Target, an archaeal HTH cro/C1-type domain-containing protein: MISKKESYDYVAAKFIPIVRSKAAMVLFSEYGLTQQSISKMLGVSQAEVSKYLSGKGTKDEGIKISDRDIEAFAQSIVIKDEYNAQKIVCGICPKGASKSCHIMIK

Starting nanobody, numbered sequentially along its chain: QVQLQESGGGLVQAGGSLRLSCAASAAIIGIIAMGWYRQAPGKERAAAAAAFKGGGTYAADSVKGRFTISRDNAKNTVYLQMNSLKPEDTAVYYCAALVWDDDPQPYWGQGTQVTVSS

Folding the sequences together gives this model.
């Protein structure tokens, strides 16, 4: 049985960074956005974006997120639809019954 | 400076179709998406559909399967085909152009009224 604290730690430490990394790849490779623009869109440093795009420090550790869901998230970020971006993340989160995924969209 | 010119709105019966078009004046550096937002009476403006620089498209759940967006990048023009229209689609439809280089605020058109009668 997974405690509320363990669900929050998982979301913050594992799930959200993977979502950000995959979204950064989509924004860069499919939409042609600069790392600076991606940094502003995802609310992370440009150094963090550089790490995501180089493949360093982030791996798909058994967390499976469909390409369609990442694409939908990235698009919601671009058009500044924060509600839909949050809805998508909460819908694909393995710990989605917990509200902890709600606090990670920024 | 950027001026978006919408056309194609009007009055149509439920089940009918309309096609909106929006042209951005001059070539704009840094457009990452163009699309349509709509505002029904008493509601906030919300995204309906968008076409992205890389060729992807977005449509809100309420219009998926009924609205199709396309973009002519050479002309900085976006088209919204609206089929199977419903009375709840009644709104002012605003073309928007999104540029992320300096300020991520959308450039807005003046809006075109779409009215769907029952």
């Amino acid at each position: 049985m997974i405690s509320k604290k363990e669900s929050y730690d998982y979301v913050a430490a594992k799930f959200i960074p993977i979502v950000r990394s995959k979204a950064a790849m989509v924004l860069f490779s499919e939409y042609g956005l600069t790392q600076q623009s991606i940094s502003k869109m995802l609310g992370v440093s440009q150094a963090e974006v550089s790490k995501y795009l180089s493949g360093k420090g982030t791996k798909d550790e058994g967390i499976k997120i469909s390409d369609r869901d990442i694409e939908a998230f990235a698009q919601s970020i671009v058009i500044k639809d924060e509600y839909n971006a949050q809805k998508i993340v909460c819908g694909i989160c393995p710990k989605g019954a917990s509200k902890s995924c709600h606090i990670m969209i920024k | 400076q950027v001026q978006l010119q919408e056309s194609g709105g009007g009055l149509v019966q439920a089940g009918g179709s309309l096609r909106l078009s929006c042209a951005a004046s001059a070539a704009i550096i840094g457009i990452i998406a163009m699309g349509w937002y709509r505002q029904a009476p008493g509601k906030e403006r919300a995204a309906a559909a968008a076409a992205f620089k890389g060729g992807g498209t977005y449509a809100a759940d309420s219009v998926k399967g009924r609205f199709t967006i396309s973009r002519d990048n050479a002309k900085n023009t976006v088209y919204l085909q609206m089929n199977s229209l419903k009375p709840e689609d009644t709104a002012v439809y605003y073309c928007a152009a999104l540029v992320w280089d300096d300020d991520p605020q959308p450039y807005w058109g003046q809006g075109t009224q779409v009215t769907v009668s029952s």

All structures and outcomes here are computed predictions rather than measurements, and real binding may differ.

## Trial 1

Q: Is F52S+P104L predicted to bring about stronger binding than that of the starting design?

A: No, predicted binding weakens greatly, and the start remains the running best. The binder's Phe52, in CDR2, rests against target Tyr31, Gln75, Val78 and Ile79, while its Pro104, in CDR3, only grazes target Lys80. The variant cannot be placed reliably on the target. Serine probably leaves a largely hydrophobic patch uncovered, though Leu104 may contribute.

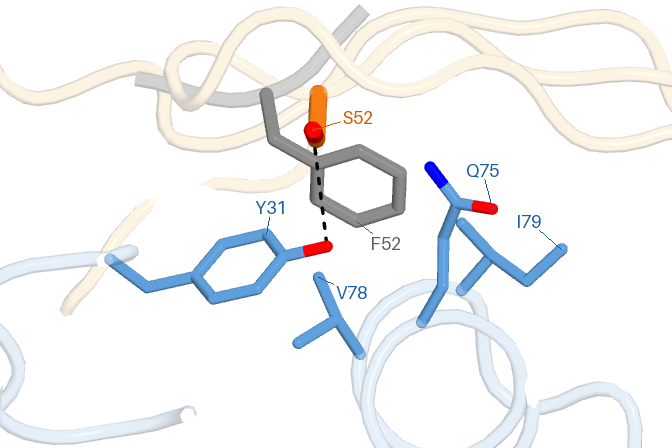
F52S beside target Tyr31, Gln75, Val78 and Ile79, with the old side chain gray, the new one orange and target residues blue. Each close-up shows one of several predicted models, with close polar atoms joined by dashes; the text goes by what most predictions agree on, which may be fewer bonds.

## Trial 2

Q: Does D101L+P104A disrupt the binder's modelled association with the target?

A: No, predicted association is essentially unaffected, and the running best stands. Binder position 101 makes no lasting contact as aspartate or leucine. Position 104 trades a light touch on target Lys80 for equally light ones on Leu33 and Met41. New contacts elsewhere bring no evident benefit.

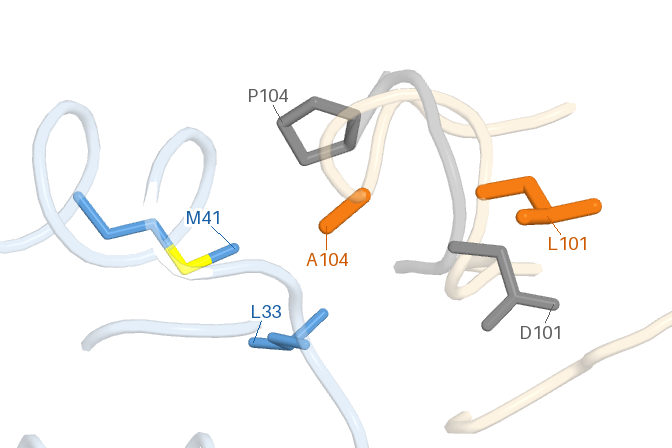
D101L+P104A with target Leu33 and Met41, the old binder overlaid on the new pose.

## Trial 3

Q: How does L98F+P104V affect this binder compared with the running best?

A: It probably outperforms the running best, and both swaps are carried forward. In CDR3, Phe98 keeps leucine's contact with target Ile79 and also reaches Lys80, while Val104 has no steady partner. The binder's Ala50 now meets target Ile79, and its Asp102 gains contact with target Met41 and a salt bridge to Lys80. Either the larger ring or a resettled loop could explain the gain.

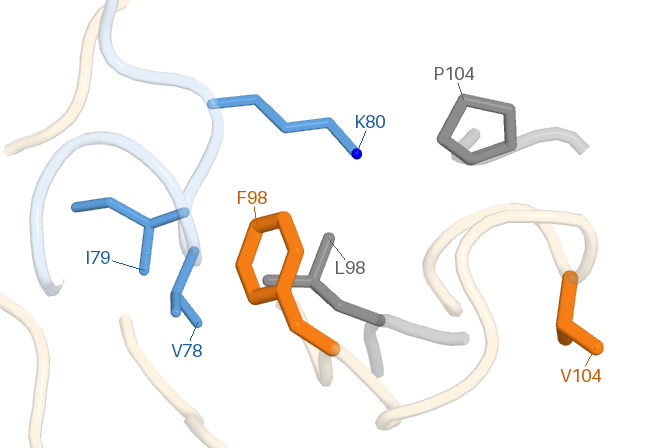
L98F+P104V with target Val78, Ile79 and Lys80.

## Trial 4

Q: What is the expected affinity change for T57I+P106R?

A: A decrease is expected, so both swaps are dropped. Binder position 57 skims target Gln75 either way. The binder's Pro106 lies against target Lys80, whereas arginine only brushes Ile79 and Lys80, and binder Asp102 loses its links to target Met41 and Lys80. A positive charge beside a lysine may be unwelcome.

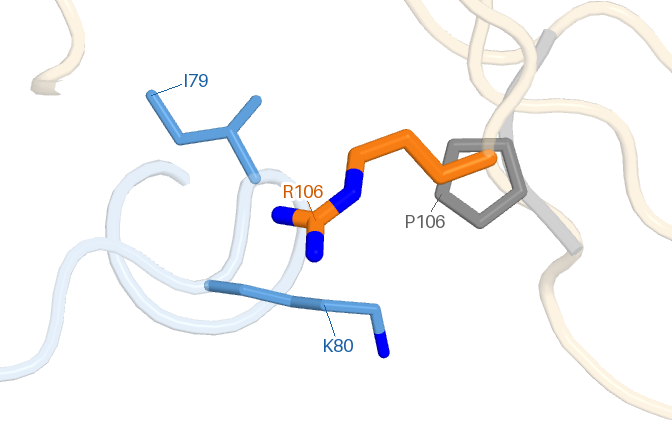
P106R with target Ile79 and Lys80.

## Trial 5

Q: What is the call on I32A+F52L: keep, cut, or indifferent?

A: Cut; predicted binding worsens. The binder adopts a different pose. Its position 32, in CDR1, moves from target Leu33 and Val78 to Tyr31, and its Leu52 meets target Glu30 and Tyr31 but misses Gln75, Val78 and Ile79. Shrinking two hydrophobic side chains plausibly leaves too little to hold the original orientation.

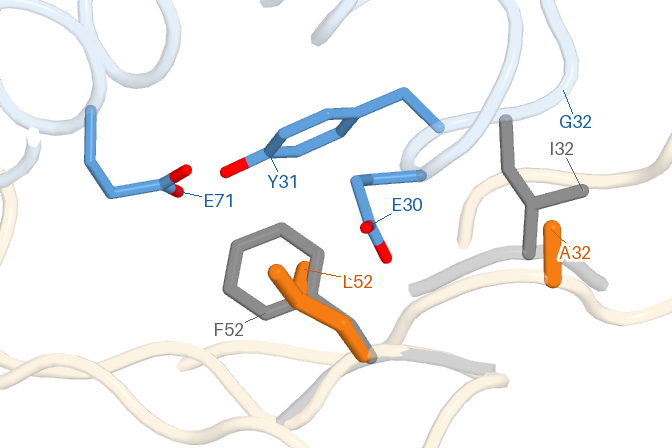
I32A+F52L with target Glu30, Tyr31, Gly32 and Glu71, the old binder overlaid on the new pose.

## Trial 6

Q: Does F98L+D103E give better predicted affinity than the running best has?

A: No, predicted affinity is about equal, and neither swap is kept. The binder's Leu98 covers target Val78 and Ile79 instead of Ile79 and Lys80, and its Glu103 preserves aspartate's salt bridge to target Lys40. Binder Ala50 and Asp102 lose contacts while Trp100 and Val104 gain some. A ring at 98 thus seems dispensable, at least alongside Glu103.

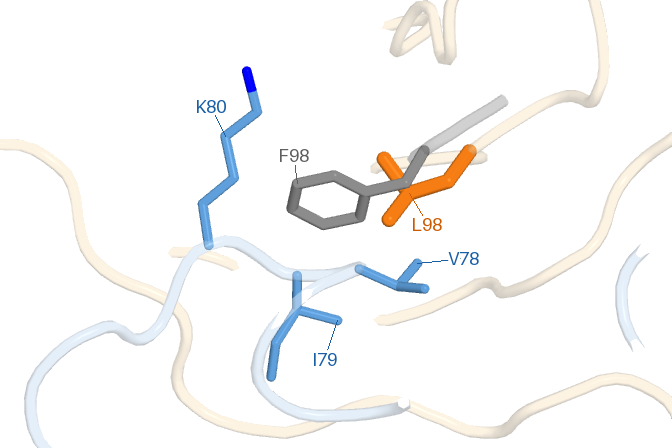
F98L with target Val78, Ile79 and Lys80.

## Trial 7

Q: Does F52M+G56A bring about stronger computed binding than that of the running best?

A: No, computed binding weakens. The binder's Met52 retains target Gln75 and Ile79 but gives up Tyr31 and Val78, while its Ala56, like glycine, hardly reaches target Gln75. A flexible chain probably covers this patch less well than a flat ring, although the two swaps are not separated.

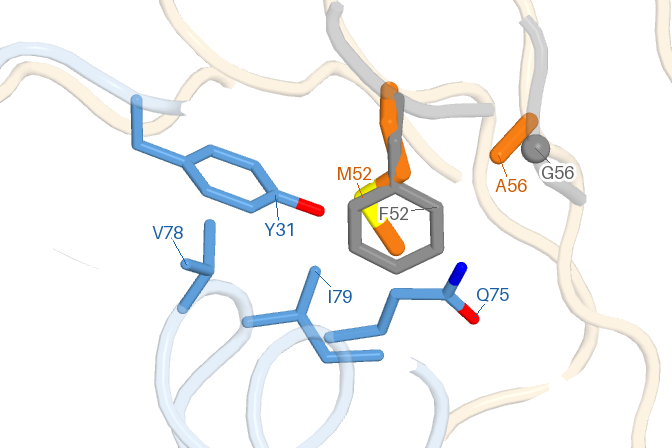
F52M+G56A with target Tyr31, Gln75, Val78 and Ile79.

## Trial 8

Q: Does W100P+D101G disrupt the binder's modelled association with the target?

A: No, association is predicted to improve, making this the running best. The binder's Trp100 leans on target Thr34, whereas Pro100 sits on the hydrophobic target Leu33. Binder position 101 stays peripheral. Binder Val104 gains target Leu33 and Met41, and binder Asp103 leaves target Lys40 to take over Asp102's salt bridge to Lys80. Rigid proline beside flexible glycine may let CDR3 turn more favorably.

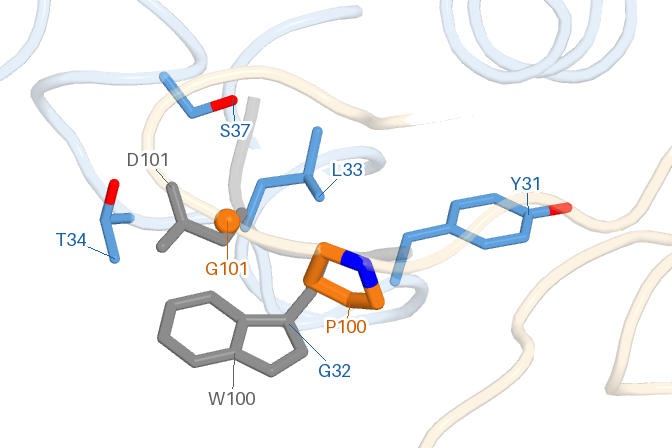
W100P+D101G with target Tyr31, Leu33, Thr34 and Ser37.

## Trial 9

Q: How does A33Y+D102N compare with the running best?

A: It probably matches the running best, which stays in place. The binder's Tyr33 presses on target Val78 and Ile79, which alanine scarcely reaches. Its Asn102 replaces aspartate's faint contacts with hydrogen bonds to target Thr34 and Gln36, plus backbone bonds to Ser37 and Lys40. However, binder Ile32, Phe98 and Asp103 lose target Val78, Ile79 and Lys80 respectively, so gains and losses may cancel.

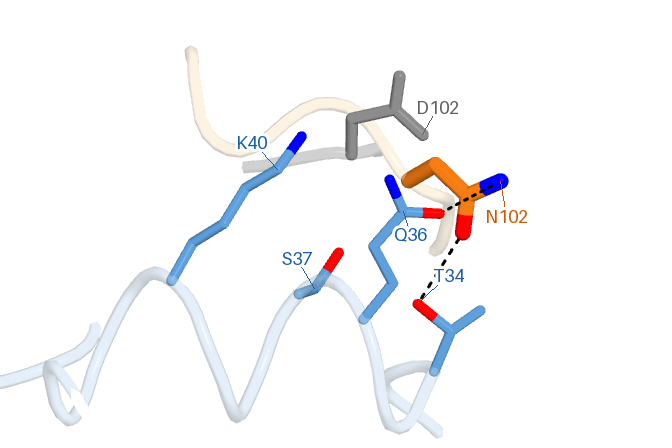
D102N with target Thr34, Gln36, Ser37 and Lys40.

## Trial 10

Q: What affinity change is expected for G56W+D103Y?

A: A predicted decrease. The binder's Trp56 lies against target Arg68 and Gln75, making more contact than glycine does. Its Tyr103 forfeits the salt bridge to target Lys80 and merely grazes Ser37 and Lys40. Bulk at either position, or the lost charge pair, could be responsible.

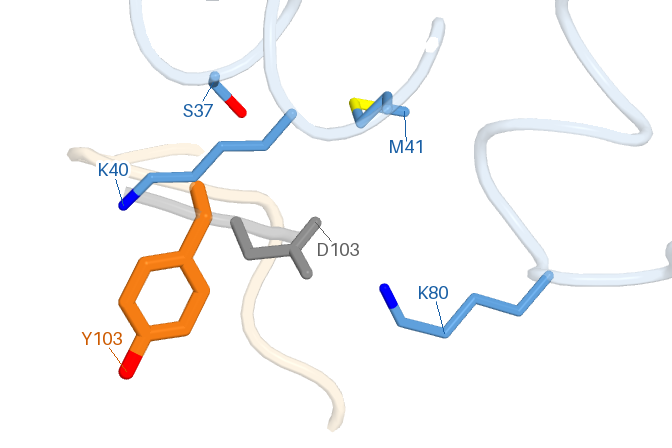
D103Y with target Ser37, Lys40, Met41 and Lys80.

## Trial 11

Q: Keep, cut, or indifferent on F52H+G56F?

A: Cut; predicted binding worsens sharply. No trustworthy pose emerges, so the new contacts are unknown. Histidine is smaller and more polar than the binder's Phe52 and probably suits target Tyr31, Val78 and Ile79 poorly. Replacing binder Gly56, near target Gln75, may also strain CDR2.

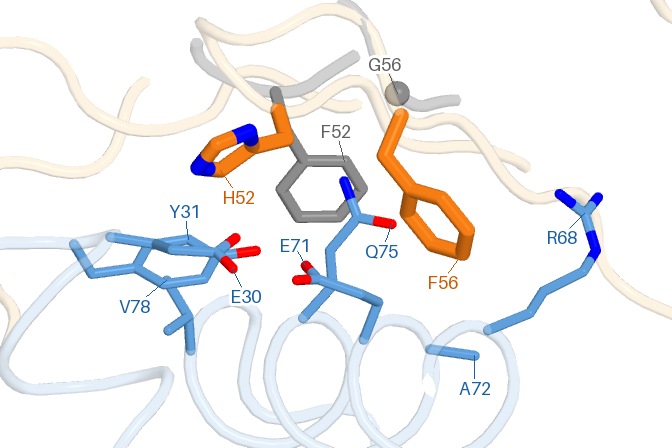
F52H+G56F with target residues including Tyr31, Glu71, Gln75 and Val78.

## Trial 12

Q: Does I32V+D103E give better computed affinity than the running best has?

A: No, computed affinity is about equal, and the swaps are left behind. The binder's shorter Val32 keeps target Tyr31 but loses Val78. Its Glu103 rests on target Met41 instead of pairing with Lys80. Both positions appear to tolerate conservative changes.

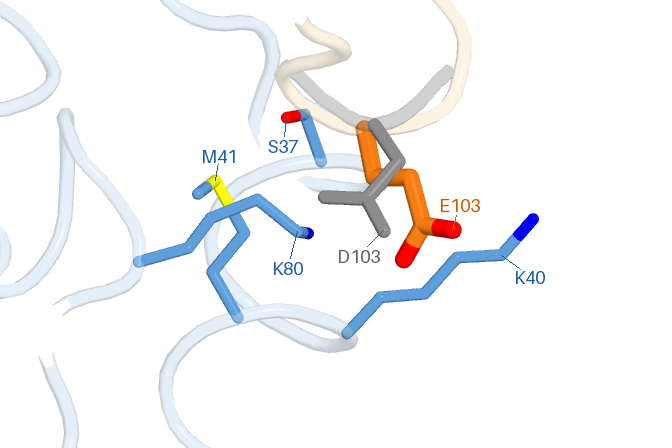
D103E with target Ser37, Lys40, Met41 and Lys80.

## Trial 13

Q: Is A50E+G101L predicted to bind more strongly than the running best?

A: No, predicted binding is much weaker. The pose changes: binder position 50 leaves target Ile79 for Ile105, and binder position 101 moves from the edge of target Thr34 and Ser37 onto Ala72, Gln75 and Asn84. Burying glutamate against an isoleucine would be costly and may force the shift, though Leu101 could also drive it.

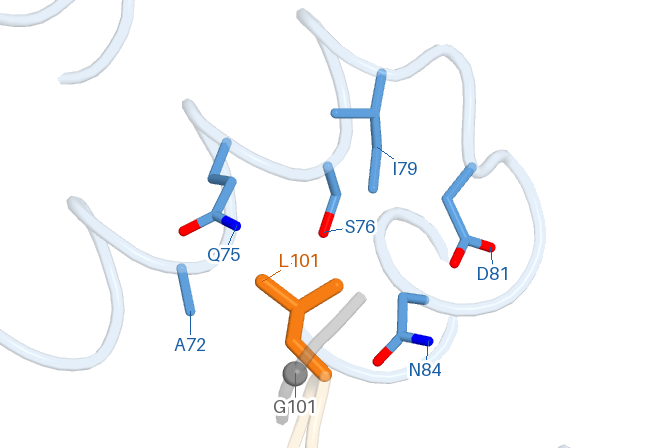
G101L with target Ala72, Gln75, Ile79 and Asn84, the old binder overlaid on the new pose.

## Trial 14

Q: Does F98W+D102S disrupt the binder's modelled association with the target?

A: Yes, predicted association suffers. The binder's Trp98 keeps target Ile79, adds Val78 and hydrogen-bonds to that valine's backbone. Its Ser102 loses aspartate's weak contacts, and binder Ile32, Asp103 and Val104 part from target Val78, Lys80 and Leu33 respectively. The larger ring may gain its contacts at its neighbors' expense, but serine could share the blame.

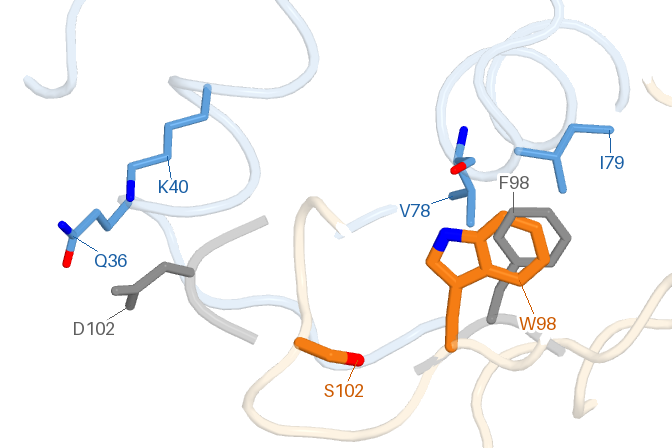
F98W+D102S with target Gln36, Lys40, Val78 and Ile79.

## Trial 15

Q: How does G54P+D103Q fare against the running best?

A: It probably does better, and becomes the running best. The binder's Gly54 has no stable partner, whereas Pro54 nestles against target Glu30 and Tyr31, and neighboring binder Lys53 now hydrogen-bonds to that tyrosine's backbone. Binder Gln103 gives up the salt bridge to target Lys80. The contacts suggest a benefit from a stiffer, better-seated CDR2, though neither swap is tested alone.

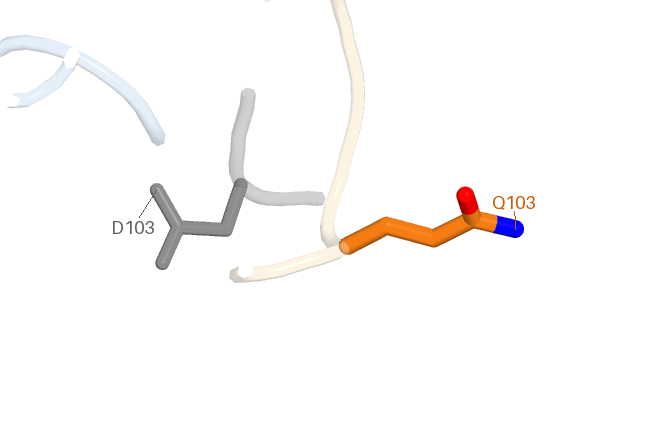
D103Q with the old binder overlaid on the new pose and no target residue near enough to draw.

## Trial 16

Q: What is the expected affinity change for I32V+F52L?

A: A large decrease is expected. The binder's Ile32 sits against target Tyr31, Leu33 and Val78, whereas valine only skims Tyr31 and Val78. Binder Leu52 loses target Ile79. Since I32V is tolerated in trial 12, losing the ring is the likelier cause, although the background differs and the two losses may compound.

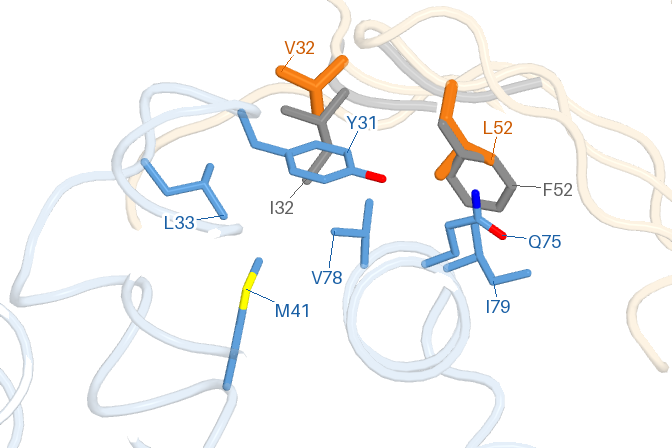
I32V+F52L with target Tyr31, Leu33, Gln75, Val78 and Ile79.

## Trial 17

Q: What is the call on P54I+G56L: keep, cut, or indifferent?

A: Cut; modelled binding is far worse. The binder's Ile54 keeps target Tyr31 but loses Glu30, and its Leu56 reaches target Glu71 in place of glycine's light touch on Gln75. Binder Lys53 loses both its packing and its hydrogen bond with target Tyr31. The loop's shape may depend on proline, glycine or both.

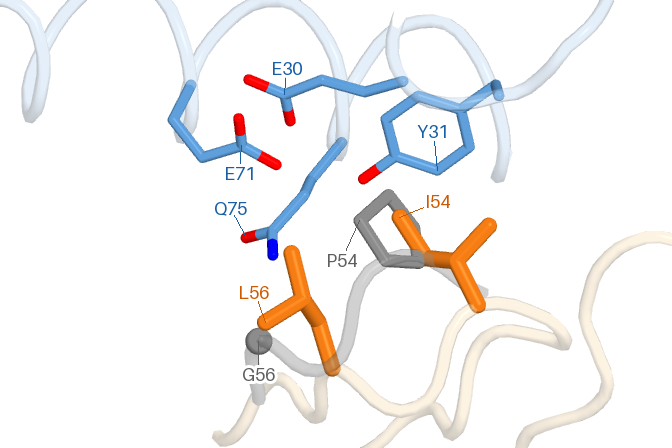
P54I+G56L with target Glu30, Tyr31, Glu71 and Gln75.

## What the target wants

The overall best design carries G54P+L98F+W100P+D101G+D103Q+P104V: QVQLQESGGGLVQAGGSLRLSCAASAAIIGIIAMGWYRQAPGKERAAAAAAFKPGGTYAADSVKGRFTISRDNAKNTVYLQMNSLKPEDTAVYYCAAFVPGDQVQPYWGQGTQVTVSS

It is predicted to bind far better than the start, with moderate confidence in the modelled interface.

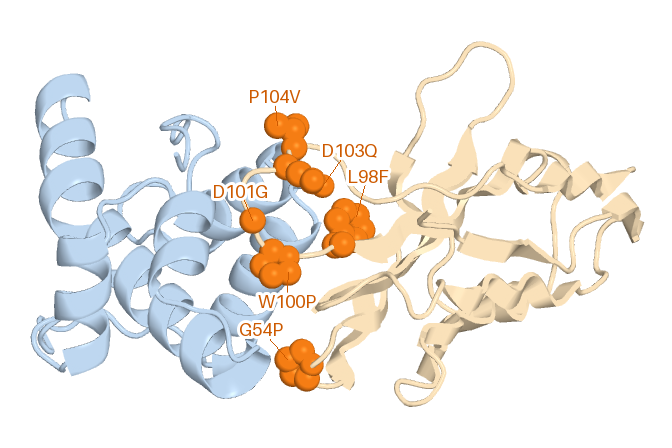
The final complex, with the target pale blue, the binder pale orange and side chains that differ from the start as orange spheres.

The predictions favor hydrophobic cover over target Tyr31, Leu33, Val78 and Ile79. The binder's Phe52 appears central, since every variant with serine, leucine, methionine or histidine there fares worse, though each carries a second swap. Around it, the favored binder has a branched hydrophobic residue at 32, a small uncharged one at 50, and phenylalanine or leucine at 98.

They also favor residues that shape the binder's loops: Pro54 against target Glu30 and Tyr31, with binder Lys53 bonded to the target backbone, and Pro100 followed by Gly101 near target Leu33. A salt bridge from binder position 103 seems optional, and extra contacts alone promise no gain. With the caution that all swaps come in pairs, the predictions argue against replacing the binder's Phe52 or Gly56, and against glutamate at 50, tryptophan at 98 or arginine at 106.